The target is 2-amino-4-hydroxy-6-hydroxymethyldihydropteridine pyrophosphokinase from Prevotellaceae, an enzyme of folate biosynthesis. The site is a mostly helical surface near its C terminus, bordered by strands and loops.

Target sequence: MSKKRQLILALGTNHHRQENMRLAQAHLHDLLRDIEFSSSALTAAIGEFPGTYLNCVGRATTSLMLCELQTKFKAIEASCGDSREKREAGCIEMDIDILKYGEERLHEADWDRAYIQRLLIELYSR

Starting binder: RERLRAFAELVLDVQDNLDRYSKEELARYAREFRREDRRILREYPDPGDDERELMEILFYTIAILAAKKEGTDNYREIWREFKRARR

Predicted starting complex, target first:
Amino acid sequence: MSKKRQLILALGTNHHRQENMRLAQAHLHDLLRDIEFSSSALTAAIGEFPGTYLNCVGRATTSLMLCELQTKFKAIEASCGDSREKREAGCIEMDIDILKYGEERLHEADWDRAYIQRLLIELYSR
Amino acid sequence: RERLRAFAELVLDVQDNLDRYSKEELARYAREFRREDRRILREYPDPGDDERELMEILFYTIAILAAKKEGTDNYREIWREFKRARR
Repeated sequence: MSKKRQLILALGTNHHRQENMRLAQAHLHDLLRDIEFSSSALTAAIGEFPGTYLNCVGRATTSLMLCELQTKFKAIEASCGDSREKREAGCIEMDIDILKYGEERLHEADWDRAYIQRLLIELYSR
Repeated sequence: RERLRAFAELVLDVQDNLDRYSKEELARYAREFRREDRRILREYPDPGDDERELMEILFYTIAILAAKKEGTDNYREIWREFKRARR
């Protein structure tokens, strides 16, 4: 459990966007001391989730296992007000997805999205 | 690092102006990016190095754009090739 792994995250919210992004980032910084975030960008919803989203990506290292990260991220989403009922109504208070854990890429559909690609290029170009 | 920034600028321009690029141009870029990705992996063998991560992102992105231009969307094969090339 001492091995550090690369971590890439995507954060998105369509409700209380600025406050929830700030709150989620603060919680993530407490959990992942070396986390760095891209700028936040507005995107238009396409598909099932209405409204305009505020998105960013983040990079960090972690010695936590994937299941531990997923559990802690669910807790952070809930602290922002996320619930199954709100999601079913189209309200995404906070959504934290793991895009990469170690050498494993996750959420492959997100990697194909232009805004994800742009935010990652921004983050890793600095 | 200077080369990676030039590649990043190119990818962002292709993304914004896909109609301006021929499929032959994008295929050529994808081959150039693949060569650079292999060079970066040799120079930066450790996972997590910024150059390695950036080049990986850039190569994947240009490969997707090239596939879109050719009218194919078999991203699973591109993804599979990526994993094999970087193991």

The binder is an 87-residue helical miniprotein, so residues numbered 100 or above are always the target's. Each step modifies the parent sequence, the best design so far. All structures and binding effects here come from computation rather than measurement.

## Step 1: E53->D

Binder E53, on helix 3, forms a salt bridge with target K100 and packs against Y124. With E53->D, the modelled interface deteriorates. Aspartate keeps the Y124 contact but loses the bridge, probably because it is one methylene too short.

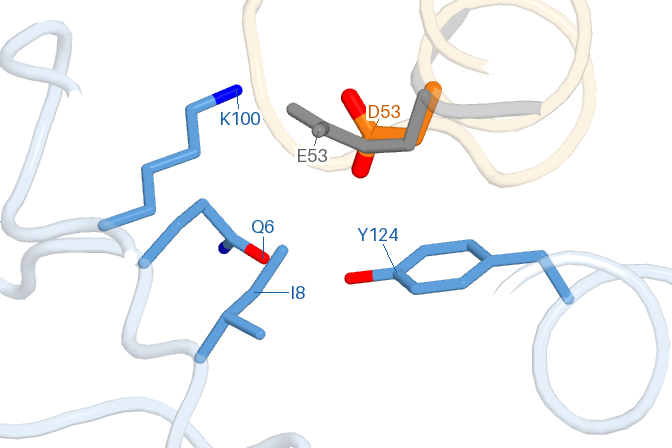
E53->D near target K100 and Y124, with the old side chain gray, the new one orange and target residues blue. Only one of the repeated predictions is pictured each time, with dashes for its possible hydrogen bonds; the discussion ignores those that don't recur across predictions.

## Step 2: D50->L

D50->L replaces a helix 3 aspartate that pairs with target R59. It scores far below the parent sequence. Leucine rests against target R59 and Y124, and the pose shifts. The arginine likely needs a polar partner, which a hydrocarbon cannot supply.

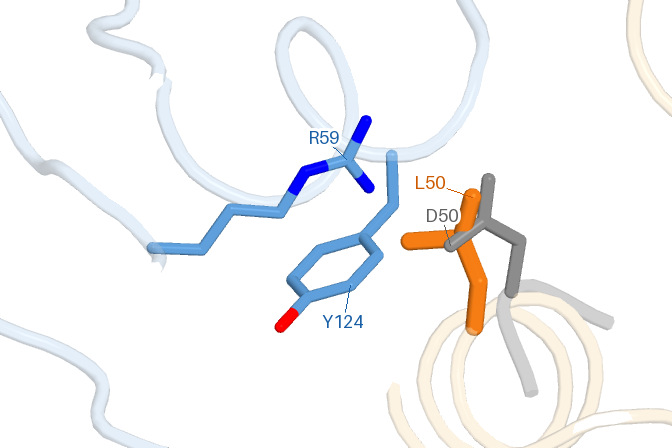
D50->L beside target R59 and Y124.

## Step 3: M55->A

Binder M55, also on helix 3, has no stable contact with the target. M55->A ranks higher and becomes the parent sequence. Alanine makes no contact either, but binder D50 now meets Y124 and I57 meets W111, while E56 loses its bridge to K100. The effect seems indirect, perhaps a change in how the helix settles.

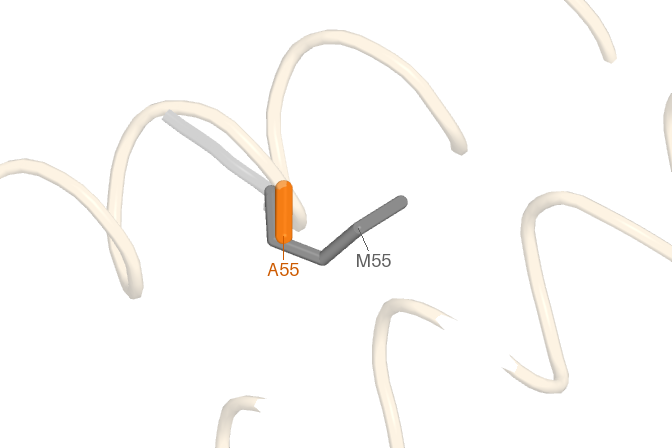
M55->A, with no target residue close enough to draw.

## Step 4: D16->E + E53->M + I64->V

Binder D16, on helix 1, pairs with target R118. E53 now bridges both K100 and R105, and I64 grazes D112. The combination is computed to be unfavorable, and the parent stays. E16 loses R118, M53 keeps packing but cannot form salt bridges, and V64 remains peripheral. Either loss of charge pairing could be responsible.

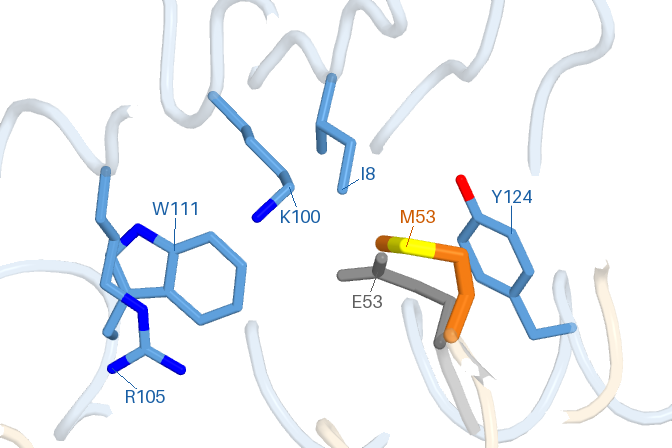
E53->M among target K100, R105, W111 and Y124.

## Step 5: D16->E

Here D16->E alone alters the binder's partner for target R118. The design ranks lower than the parent. Glutamate holds no lasting contact, and neighboring binder Q15 loses its hydrogen bond to R118. The charge is unchanged, so the longer side chain probably fits this arginine's position poorly.

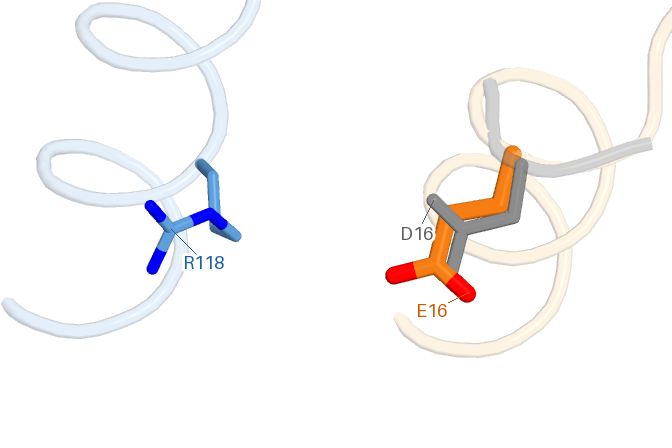
D16->E beside target R118.

## Step 6: D16->E + R76->K + R80->F

The same substitution at the R118 salt bridge comes with two on helix 4, where binder R76 and R80 have no regular target contacts. The design scores level with the parent, which is kept. None of the new side chains engages the target. The helix 4 pair may offset the cost of E16, but the contacts do not show how.

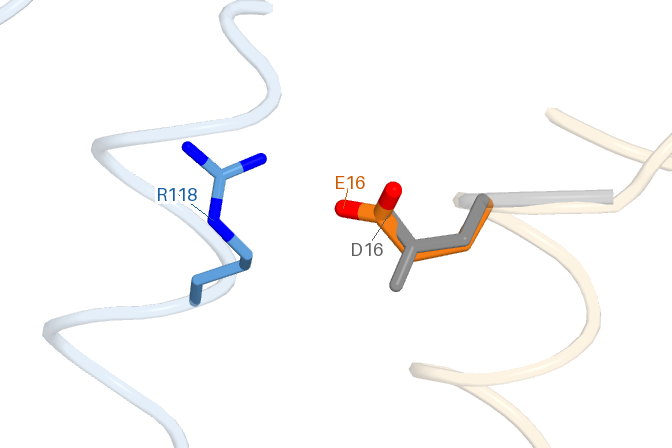
D16->E and target R118 in the triple variant.

## Step 7: W79->F + F82->W + K83->R

On helix 4, binder W79 lies against target R105, L106, E108 and W111. F82 packs with R105 and W111, and K83 bridges E104. Changing all three is computed to be unfavorable. F79 retains only E108 and W111, W82 loses a backbone hydrogen bond to R105, and R83 gives up E104. Binder Y60 also loses W111 and D112, so the cost may extend beyond helix 4.

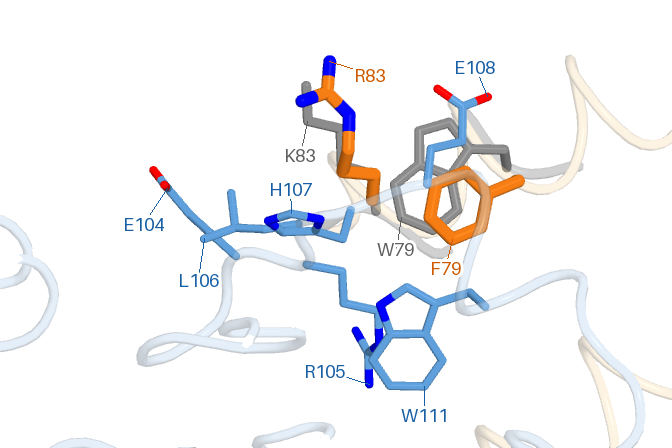
W79->F and K83->R near target E104, R105, E108 and W111.

## Step 8: T61->S

T61->S removes a methyl group from a helix 3 residue that leans on target Q117. The ranking is essentially unchanged, and threonine stays. Serine makes the same contact, suggesting that the methyl adds little.

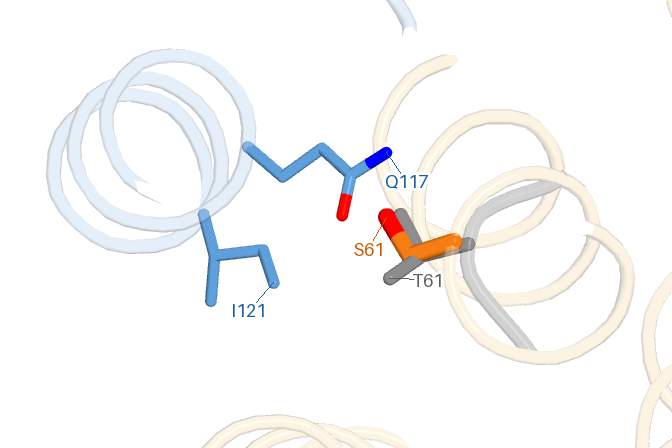
T61->S near target Q117 and I121.

## Step 9: D16->Y + W79->N + K83->Y

These substitutions replace the binder's salt bridges to R118 and E104, along with the tryptophan lying against W111 and its neighbors. The modelled interface deteriorates sharply. Y16 packs and hydrogen-bonds with R118, N79 hydrogen-bonds to R105 and E108, and Y83 only brushes the target. The new bonds apparently cannot replace two ion pairs and an aromatic surface.

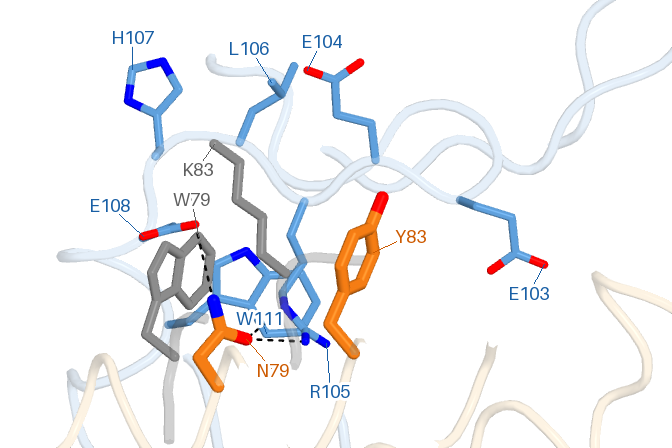
W79->N and K83->Y near target E103, E104, R105, E108 and W111.

## Step 10: P47->R + Y60->N + A85->R

Binder Y60, on helix 3, packs against target W111 and hydrogen-bonds to D112. Loop residue P47 skims E103, which A85 on helix 4 meets through packing and a backbone hydrogen bond. The variant ranks far lower. R47 gains a bridge to E103, but R85 disengages and N60 keeps only a hydrogen bond to the W111 backbone. Losing the ring is a plausible cause, though this step does not isolate it.

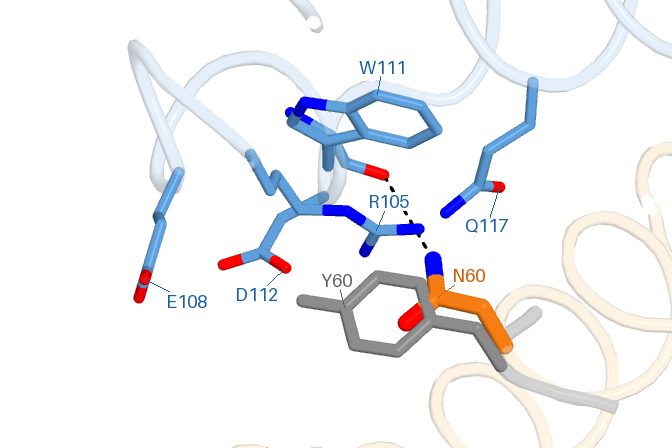
Y60->N near target R105, W111 and D112.

## Step 11: E43->G + F82->W + K83->Y

Binder E43, on helix 2, has no steady target partner, whereas F82 and K83 hold the stretch around E104 and R105. This design scores far below the parent. None of the three new residues maintains a contact. The larger rings may fit poorly, and glycine may destabilize helix 2.

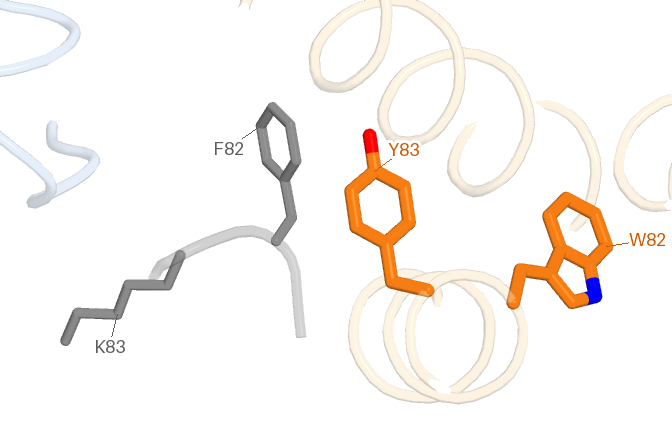
K83->Y and F82->W, with the old binder laid onto the new pose and no target residue close enough to draw.

## Step 12: R5->E + R52->H + L54->I

Binder R5, on helix 1, hydrogen-bonds to the backbone of target S125. On helix 3, R52 has no persistent contact, and L54 packs against I121 and Y124. The set is computed to be strongly unfavorable. I54 keeps both partners and H52 remains free, while E5 loses the hydrogen bond. Charge reversal near the target's C terminus could be costly, as could isoleucine's branching within a helix.

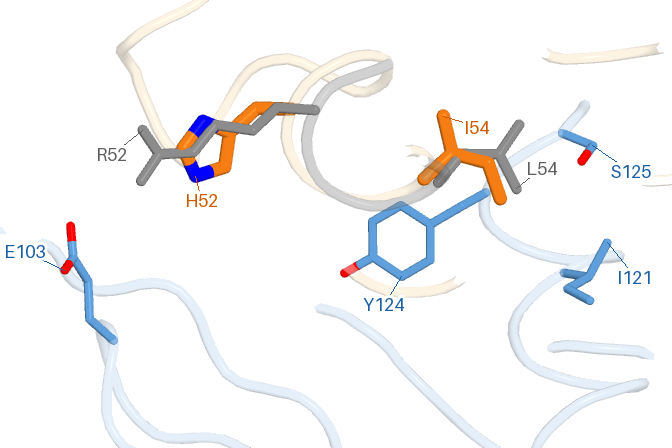
L54->I and R52->H near target E103, I121, Y124 and S125.

## Step 13: Y60->D

Y60->D alone replaces the binder tyrosine that contacts target W111 and D112. The modelled interface deteriorates markedly. Aspartate finds a salt bridge with R105 but loses both original partners. As with asparagine, a short polar side chain seems unable to cover the tryptophan and reach D112.

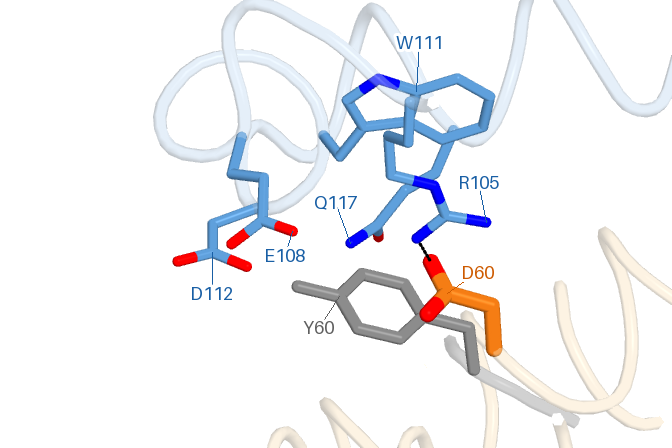
Y60->D near target R105, W111 and D112.

## Step 14: V11->A + P47->F + E53->Q

Binder V11 and P47 lightly touch I121 and E103, respectively, while E53 pairs with K100 and R105. The design ranks far below the parent. A11 and F47 make no stable contact, and Q53 retains Y124 but has only a hydrogen bond to K100. Like aspartate and methionine here, it loses the salt bridges, although the other substitutions may contribute.

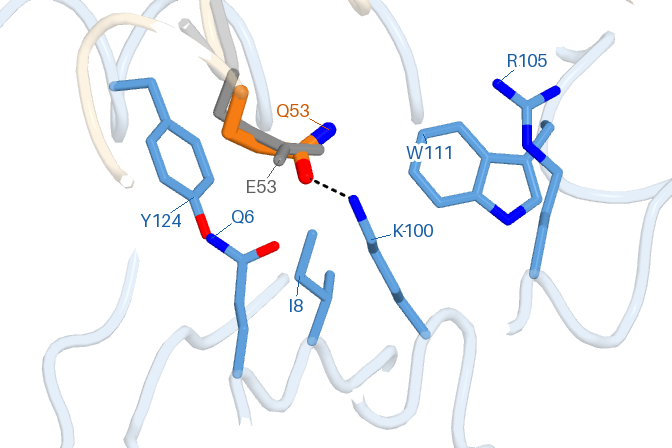
E53->Q among target K100, R105, W111 and Y124.

## Step 15: D50->Q + I64->V + W79->F

Binder D50 bridges target R59 and touches Y124, I64 sits at the edge of D112, and W79 spans R105, L106, E108 and W111. The modelled interface improves, and all three substitutions are carried forward. Q50 hydrogen-bonds to target R59 and the backbone of Y124 and R126. V64 stays marginal, and F79 touches only R105. Glutamine's longer reach and ability to both donate and accept hydrogen bonds offer a likely explanation, but it is not tested alone.

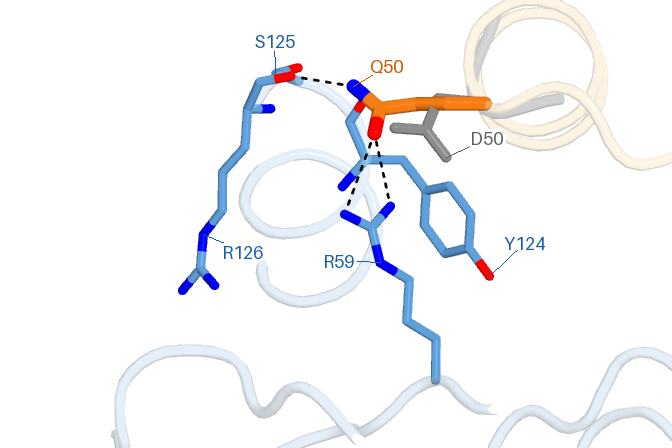
D50->Q beside target R59, Y124, S125 and R126.

## Step 16: K83->R

In the new parent, binder K83 only grazes target E103. K83->R scores about the same, so lysine stays. Arginine adds a salt bridge and a hydrogen bond to the E103 backbone, but these bring no clear predicted gain, perhaps because they lie at the rim.

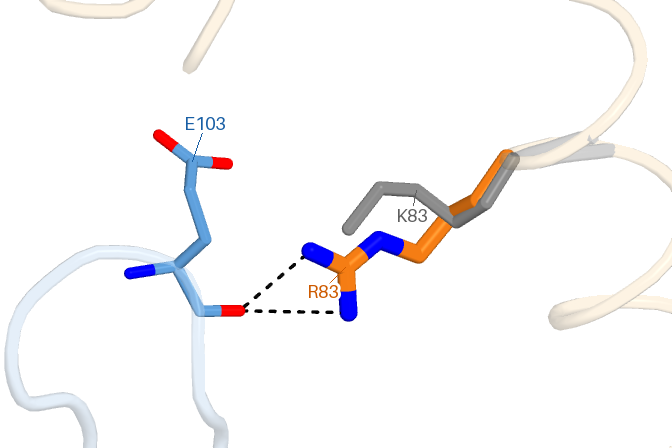
K83->R beside target E103.

## What this target wants

The best design carries D50->Q + M55->A + I64->V + W79->F. It ranks far higher than the start, and its interface is predicted with confidence.

Final binder: RERLRAFAELVLDVQDNLDRYSKEELARYAREFRREDRRILREYPDPGDQERELAEILFYTIAVLAAKKEGTDNYREIFREFKRARR

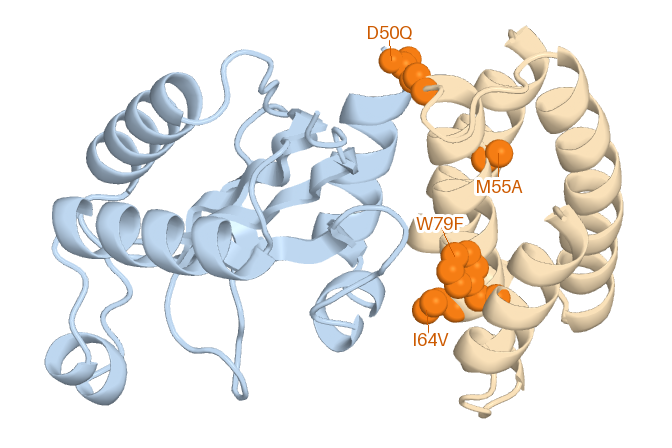
The final complex, with the target pale blue, the binder pale orange and side chains that differ from the start as orange spheres.

The predictions favor a nonpolar center on helix 3, with binder L54, I57 and L58 covering target L120, I121 and Y124, joined by L12 from helix 1. Beside it, binder Y60 supplies a ring for W111 and a hydroxyl for D112.

Around that center, side-chain length appears to matter alongside charge. The models prefer aspartate at binder 16 for R118, glutamate at 53 for K100, and a polar residue at 50 for target R59, with glutamine also reaching the target's C-terminal backbone. Alanine is favored over methionine at 55, while 61 tolerates serine and 83 tolerates arginine in the final background.

The predictions argue against leucine at 50, short polar residues at 60, and swapping the acids at 16 or 53 even for each other's side chain. Combinations placing tyrosine at 83 or tryptophan at 82 also rank lower, though neither is tested alone.